Side-chain replacements in a nanobody designed against a mycobacterial SCP2 domain

The target was an SCP2 domain-containing protein from an unclassified Mycolicibacterium.

Target sequence, possibly one domain of the protein: MPAFTEPGELRRYVGAVFEHALADDDLGPKLSGLGIVLRMVTTDPDDQLTVDLTNKVVGTEDTTPNTTMHLSSETANGFWQGKVNIQAAMARRKVKVDGKLAPLMGLLPAARQLFPVYVDVLRGEGRTDLIVD

Starting nanobody, numbered sequentially along the chain: QVQLVESGGGLVQPGGSLRLSCAASGSIKKFLRVGWYRQAPGEQRESVASMLFSGFTRYADSVKGRFTISRDNAKNTVALQMNSLKPEDTAVYYCHARRGKRNSVSEYWGQGTQVTVSS

Backbone model:
Amino acid sequence: MPAFTEPGELRRYVGAVFEHALADDDLGPKLSGLGIVLRMVTTDPDDQLTVDLTNKVVGTEDTTPNTTMHLSSETANGFWQGKVNIQAAMARRKVKVDGKLAPLMGLLPAARQLFPVYVDVLRGEGRTDLIVD
Amino acid sequence: QVQLVESGGGLVQPGGSLRLSCAASGSIKKFLRVGWYRQAPGEQRESVASMLFSGFTRYADSVKGRFTISRDNAKNTVALQMNSLKPEDTAVYYCHARRGKRNSVSEYWGQGTQVTVSS
Repeated sequence: MPAFTEPGELRRYVGAVFEHALADDDLGPKLSGLGIVLRMVTTDPDDQLTVDLTNKVVGTEDTTPNTTMHLSSETANGFWQGKVNIQAAMARRKVKVDGKLAPLMGLLPAARQLFPVYVDVLRGEGRTDLIVD
Repeated sequence: QVQLVESGGGLVQPGGSLRLSCAASGSIKKFLRVGWYRQAPGEQRESVASMLFSGFTRYADSVKGRFTISRDNAKNTVALQMNSLKPEDTAVYYCHARRGKRNSVSEYWGQGTQVTVSS
């Protein structure tokens, strides 16, 4: 069953996490130093979100990504709660990455620190149905 | 160690307006979510309005169209404009904020400001 029910939830939840992290005095510089312009392309429903980590811009459709991730909304929801091992998901073809894979793996330590932030966003947006134990 | 201080409460007649303000001791740009809760005597505290860092807002159904949350990052303030007030809006109103930290989320509350809607 799809995690997100309509387009726009990717930006609303995952976008909020990136905006918060990029504003952080510690995580922000670490993220911007990775040299990544990440586009997440999701299915079920079809949606996308581009994050220019270098310039700290979230939701910039006009910027050409250097790294693109393809995954379902269910996989994205699971990932941001620490329930998806990204390497295993790639091996199972649940996640496909085009572009700078090694720098993208550098994002993972910061992402792990943000899992409680994502859960808090879901809770505050009335989507406790998406929280996975 | 963030402090939140509410102001702007008071007594108003039905149909009137009030603007609540919440001053933060630190930069509100660091908050994941800011908002307002209220609690009437004998009732549970309920969310009234909130705003994510990104600007997305949510409102309780009972206040939609009447209340507007806003923020001023330069002044480190969050406001609640309350129009068309009803006796049912009588409550203590609390400023609320949540901030993401490494591996956790912290929350902060103000001490509250009384709003009374009465003839």

All structures and binding effects were computed rather than measured, and experiments might show otherwise.

(1) Under K29Y+F31N+V105L, interaction with the target was predicted to be strongly disfavoured. The binder's Val105 in CDR3 had rested against target Pro116, Val117 and Asp120, whereas Lys29 and Phe31 in CDR1 only grazed the surface. Leucine may have been too long for that site, but the variant could not be placed reliably. The starting sequence remained the working design.

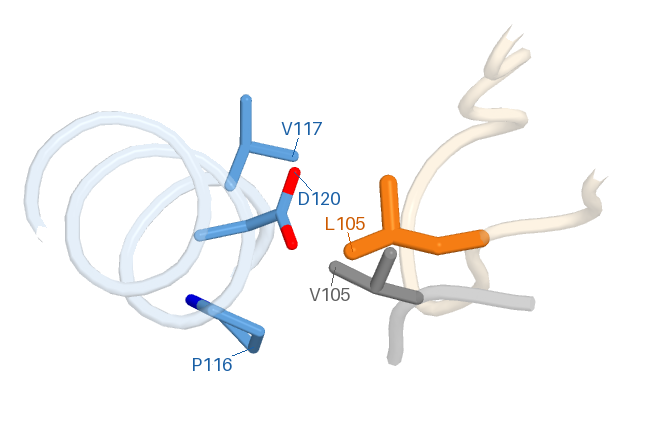
V105L beside target Pro116, Val117 and Asp120, with the old side chain gray, the new one orange and target residues blue. Here and below, any dashes link polar atoms that lie close in one sampled model; the text follows the consensus of the predictions, so the two can differ.

(2) For binding, R33K+R58Y+G100T was predicted to be very harmful. The binder's Arg33 (CDR1) had formed a salt bridge with target Glu125, Arg58 (CDR2) had hydrogen-bonded to the backbone of target Gly124 and Glu125, and Gly100 (CDR3) had bonded through its backbone to target His20. No credible complex emerged, perhaps because neither lysine nor tyrosine reproduces arginine's array of hydrogen-bond donors.

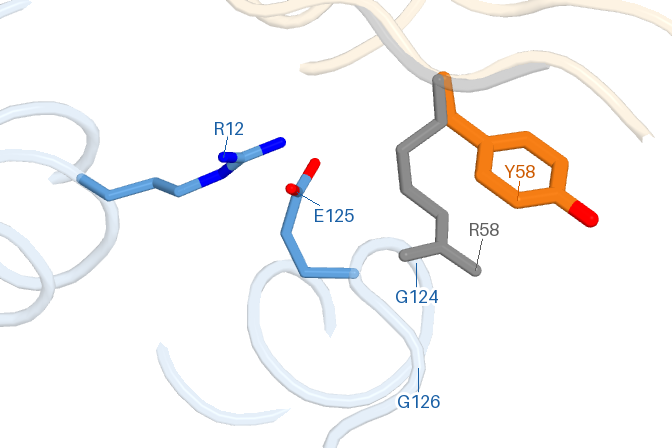
R58Y, laid onto the earlier pose, near target Gly124 and Glu125.

(3) With R33K+F53L+F56T installed, the nanobody was modelled as a far inferior binder. Its CDR2 lost two rings, Phe53 from target Glu19, His20 and Ala23, and Phe56 from target Arg12. Although lysine preserved the charge at binder position 33, the binding mode became uncertain, and the three effects could not be separated.

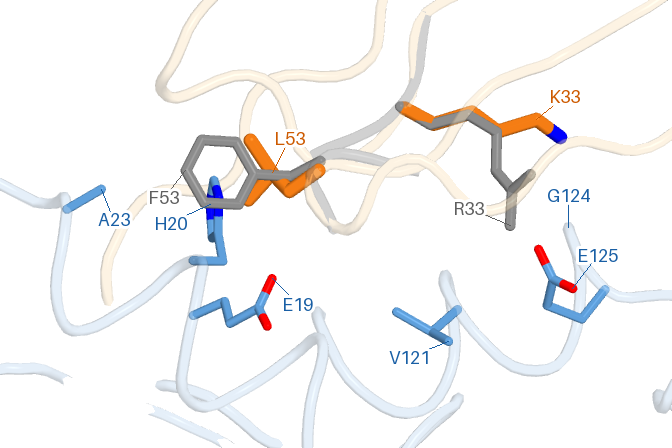
R33K+F53L, laid onto the earlier pose, near target Glu19, His20, Ala23 and Glu125.

(4) Under R33T+L52N+V105Y, predicted binding was heavily disfavoured. Threonine removed a positive partner of target Glu125, asparagine put a polar group where the binder's Leu52 (CDR2) had covered target Val121, and tyrosine greatly enlarged binder position 105. Any of these could explain why no dependable pose was found.

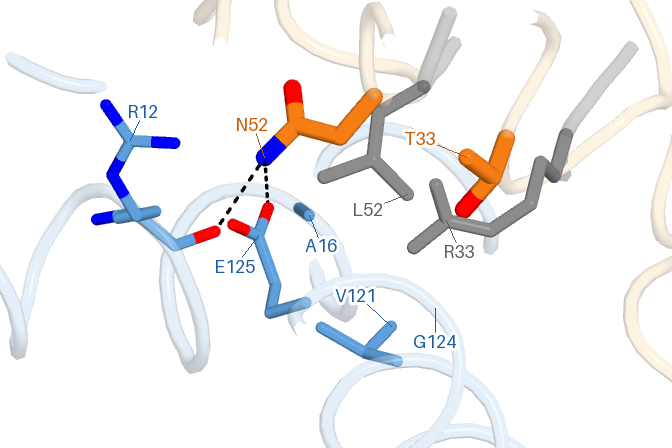
L52N+R33T beside target Val121, Gly124 and Glu125.

(5) S54D+F56V+V105D was computed to be highly detrimental, leaving the binder's position unresolved. Its Ser54 (CDR2) had lain loosely by target Glu19, and its Val105 against target Asp120, so both new aspartates risked charge repulsion. Valine also offered target Arg12 less surface than the ring it replaced.

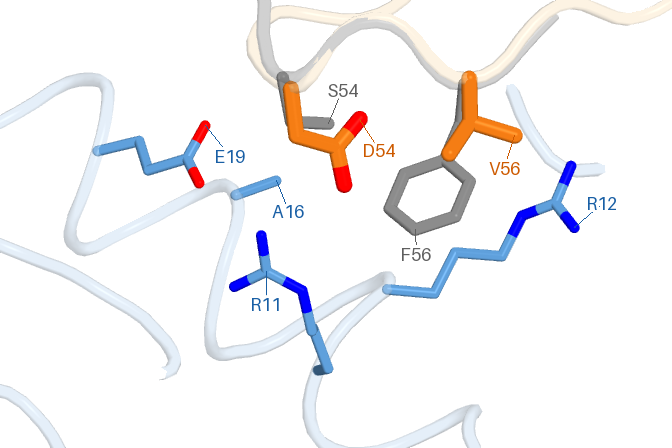
F56V+S54D, laid onto the earlier pose, near target Arg12, Ala16 and Glu19.

(6) With F56Y+R58S+N103R, the expected result was a much poorer binder. Tyrosine retained a ring for target Arg12, but serine was probably too short to inherit the hydrogen bonds of the binder's Arg58. Asn103 in CDR3 had paired backbone to backbone with target Gln113; without a trustworthy pose, the fate of that bond was unknown.

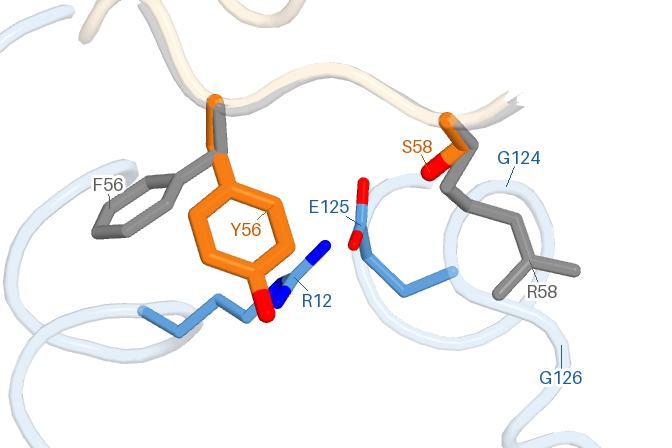
R58S+F56Y, laid onto the earlier pose, near target Arg12, Gly124 and Glu125.

(7) Under F56Y+G100F, the modelled interaction was sharply disfavoured. One replacement added a hydroxyl to the ring facing target Arg12, and the other put a large side chain on the glycine that had bonded to target His20. No convincing complex formed in this sequence background, and the old contacts did not reveal why.

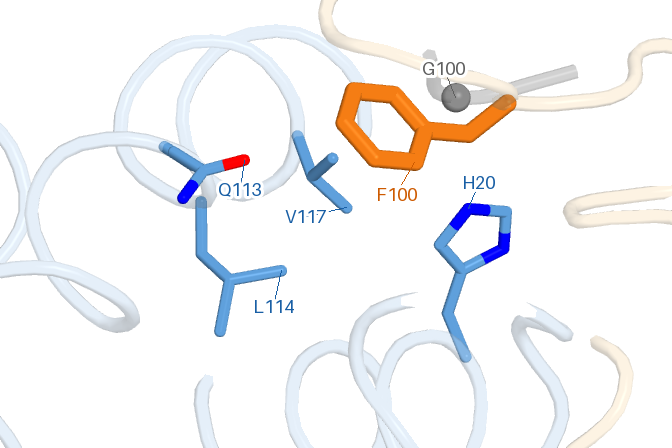
G100F beside target His20, Gln113, Leu114 and Val117.

(8) For predicted binding, L32M+G100S was very damaging. The binder's Leu32 in CDR1 had nestled among target His20, Val117, Asp120 and Val121. Flexible methionine may have filled that site less well than branched leucine, although serine at position 100 could also have contributed to the loss of a defined pose.

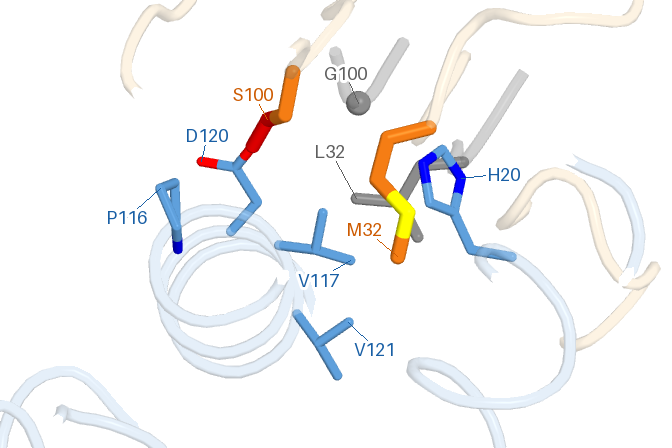
L32M+G100S beside target His20, Val117, Asp120 and Val121.

(9) Carrying F56L+T57R+R58A, the nanobody was predicted to be a far weaker binder, with no settled orientation. This CDR2 stretch lost both its ring against target Arg12 and its hydrogen bonds to target Gly124 and Glu125. The arginine at binder position 57, where threonine had skimmed target Arg12, may have added repulsion.

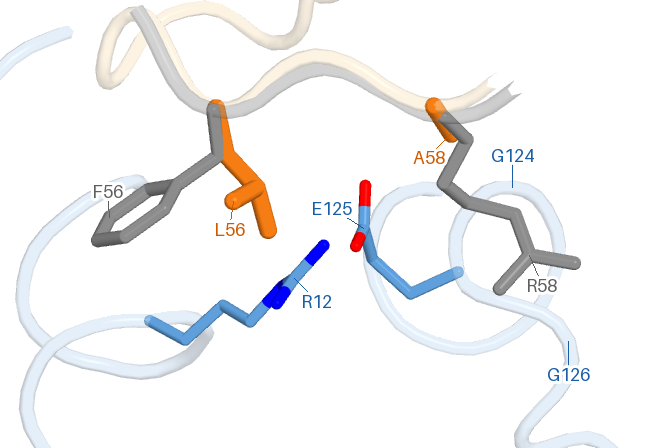
R58A+F56L, laid onto the earlier pose, near target Arg12, Gly124 and Glu125.

(10) Under F53N+F56Y, interaction with the target was predicted to be strongly favoured, and this became the working design. Whereas the binder's Phe53 had lain across target Glu19, His20 and Ala23, Asn53 sat against target Ala16 and hydrogen-bonded to its backbone. Tyr56 stayed on target Arg12, and Leu52 also reached Ala16, while the binder's Arg102 and Asn103 loosened their hold on target Gln113. A compact amide plausibly let CDR2 settle onto the helix, though neither replacement was tested alone.

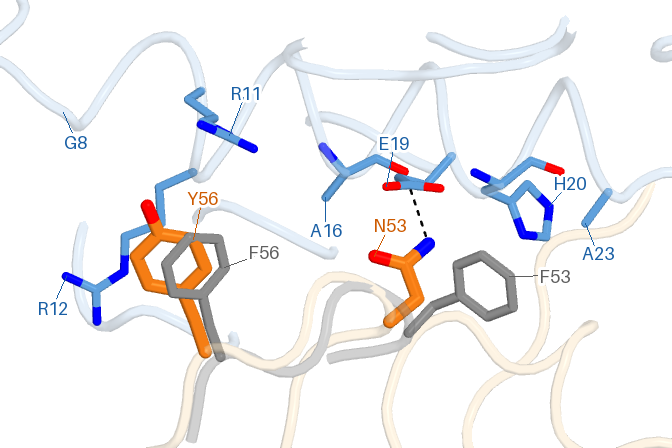
F53N+F56Y beside target Arg12, Ala16, Glu19, His20 and Ala23.

(11) Relative to the new working design, N53K+Y56W+R98Q was predicted to be severely harmful. The replacements removed the amide bonded to target Ala16, enlarged the ring on target Arg12, and neutralised the binder's Arg98 (CDR3), which had formed a salt bridge with target Asp120. Losing two polar anchors could account for the absence of a reliable complex.

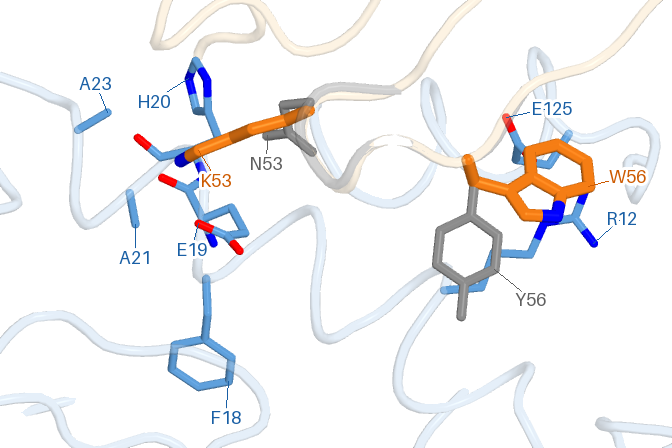
Y56W+N53K, laid onto the earlier pose, near target Arg12, Glu19 and His20.

(12) With G100R+K101D installed, the model indicated a much worse binder and could not position it with confidence. Arginine brought a long, charged side chain near target His20 and the hydrophobic Val117, possibly a poor match. The binder's Lys101 had only brushed target Gln113, so its contacts said little about reversing its charge.

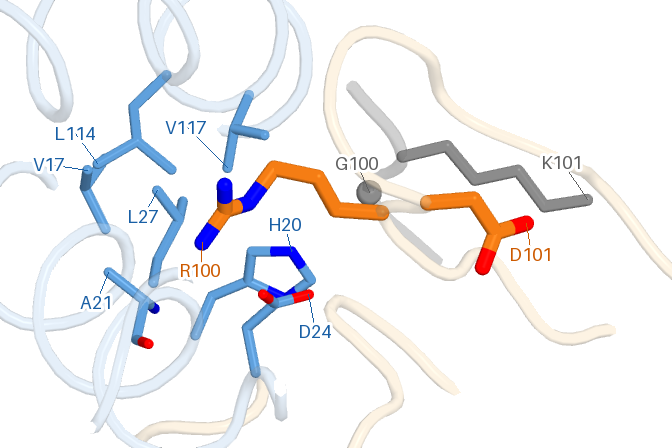
G100R+K101D, laid onto the earlier pose, near target His20, Asp24 and Val117.

(13) Under K101R+N103F, computed binding was greatly disfavoured. Both CDR3 residues had been peripheral, Lys101 near target Gln113 and Asn103 near target Arg112, Gln113 and Pro116. Such slight contacts did not explain why the variant lacked a credible pose.

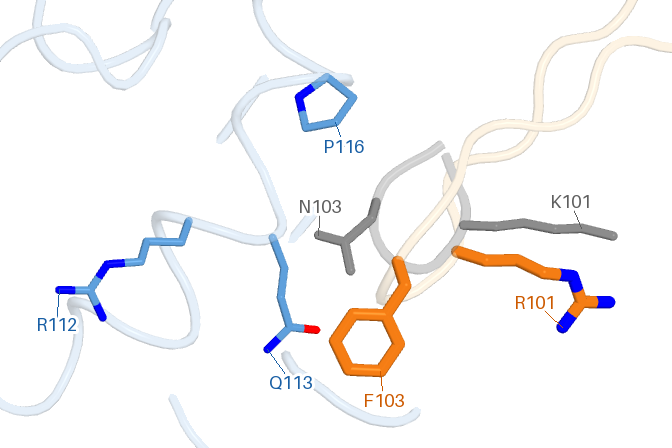
N103F+K101R beside target Arg112, Gln113 and Pro116.

(14) For binding, L52Q+R58S was predicted to be harmful, and the nanobody adopted a different pose. Its Leu52 had touched target Arg12, Ala16, Val121 and Glu125, whereas Gln52 lay against the target's Val58 and hydrogen-bonded to that backbone. The binder's Ser58 merely grazed target Arg11, without the former bonds to Gly124 and Glu125. The original pose seemingly depended on the leucine, the arginine or both.

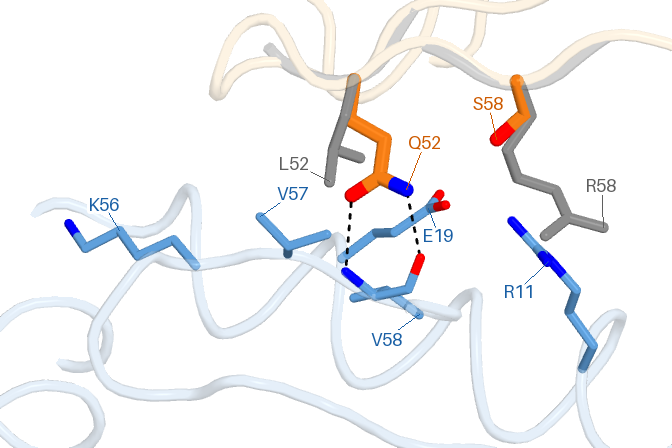
L52Q+R58S, with the old binder laid onto the new pose, near target Arg11, Glu19 and Val58.

(15) With R33T+V105L, the nanobody was expected to be a far poorer binder, and its placement was again doubtful. Threonine could not maintain the salt bridge to target Glu125, and leucine added bulk against target Val117 and Asp120. Each had appeared in an earlier unfavourable combination, so neither could be singled out.

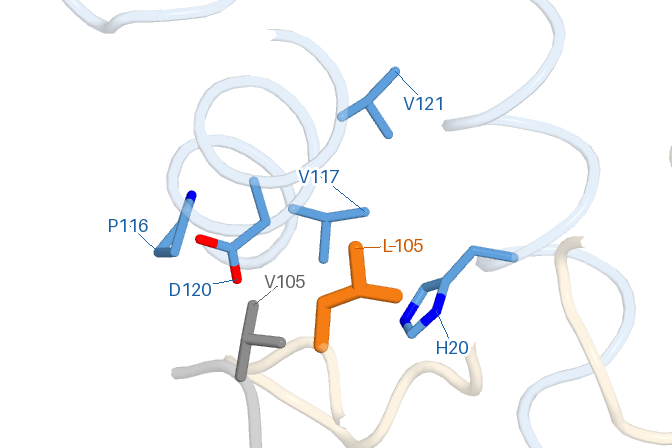
V105L beside target Pro116, Val117 and Asp120.

(16) Under Y56L+R58F, the predicted interaction was strongly disfavoured, with no well-defined complex. Leucine removed the aromatic face from target Arg12. Phenylalanine eliminated the positive charge that the binder's Arg58 had held near that residue, but could not hydrogen-bond to target Gly124 or Glu125, which may have mattered more.

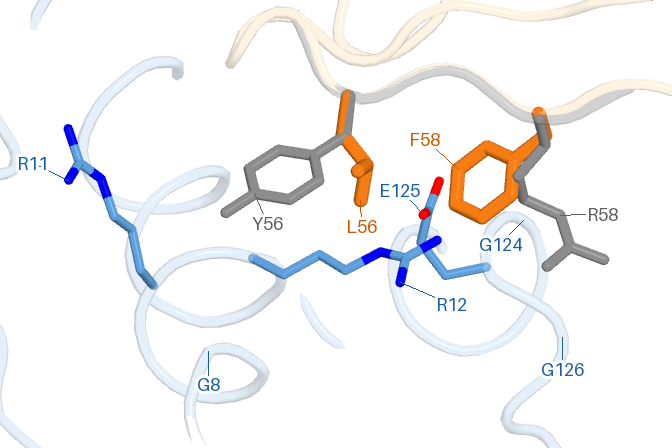
R58F+Y56L, laid onto the earlier pose, near target Arg12, Gly124 and Glu125.

(17) R33N+N53Q+S104N was modelled as very detrimental to binding and gave no dependable pose. Asparagine at binder position 33 lacked the charge to pair with target Glu125, and glutamine at 53 may have held its amide too far out for target Ala16. The binder's Ser104 in CDR3 had scarcely met target Pro116.

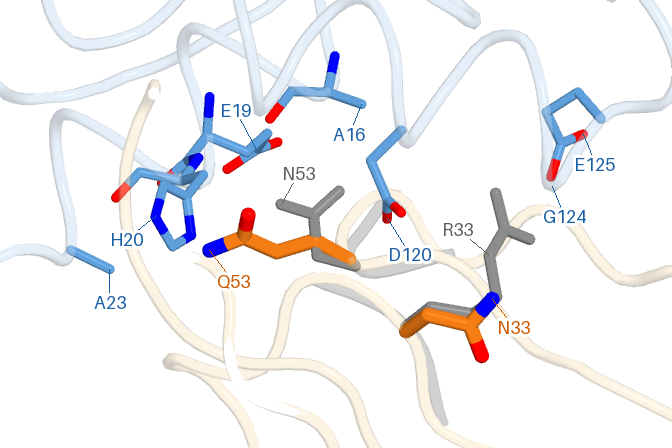
R33N+N53Q, laid onto the earlier pose, near target Ala16, Glu19 and Glu125.

(18) With V34I+S54T+G100F installed, the nanobody was predicted to be a superior binder, and all three replacements were kept. Phe100 traded glycine's backbone bond to target His20 for packing against target Pro116, Val117 and Asp120, where the binder's Val105 lost its contacts. Thr54 gained contact with target Gly15 and Ala16, while position 34 in CDR1 made no steady contact before or after. In addition, the binder's Asn53 reached target Glu19, and Tyr56 hydrogen-bonded to the backbone of target Gly8. G100F had fared badly in round 7, so its effect apparently depended on the accompanying residues at 34, 53 or 54.

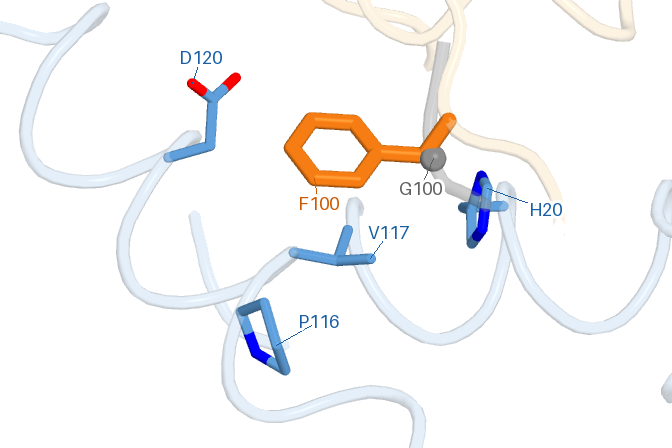
G100F beside target His20, Pro116, Val117 and Asp120.

The best design overall combined V34I+F53N+S54T+F56Y+G100F. It had a confidently modelled interface and was predicted to bind far better than the starting nanobody.

Final sequence: QVQLVESGGGLVQPGGSLRLSCAASGSIKKFLRIGWYRQAPGEQRESVASMLNTGYTRYADSVKGRFTISRDNAKNTVALQMNSLKPEDTAVYYCHARRFKRNSVSEYWGQGTQVTVSS

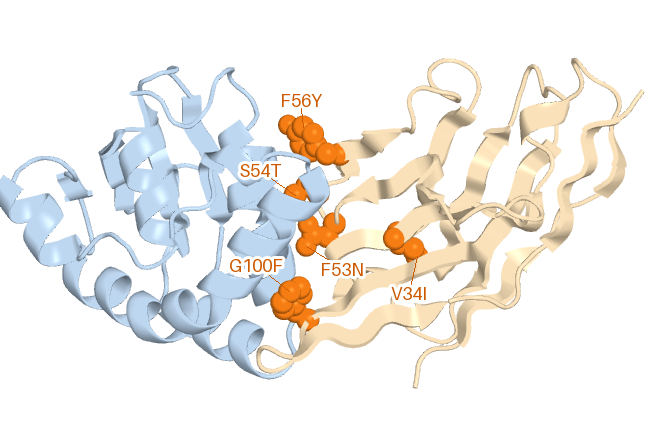
The final complex, with the target pale blue, the binder pale orange and side chains that differ from the start as orange spheres.

The predictions favoured positive binder side chains opposite the target's acidic residues: Lys30 at Asp25, Arg98 at Asp120, and Arg33 and Arg58 at Glu125. They favoured hydrophobic cover for target Pro116, Val117 and Val121, shared among the binder's Leu32, Leu52 and Phe100. Along the target's Gly15 and Ala16 they favoured compact polar residues, Asn53 and Thr54, with the ring of Tyr56 against target Arg12 and able to bond to Gly8.

They argued against replacing the binder's Arg33, even with lysine, or its Arg58, against making position 52 polar, against removing the ring at 56, and against new acidic residues facing target Glu19 or Asp120. Because every round combined replacements, these preferences remained inferences, and a residue that fared badly in one background could still be favoured in another.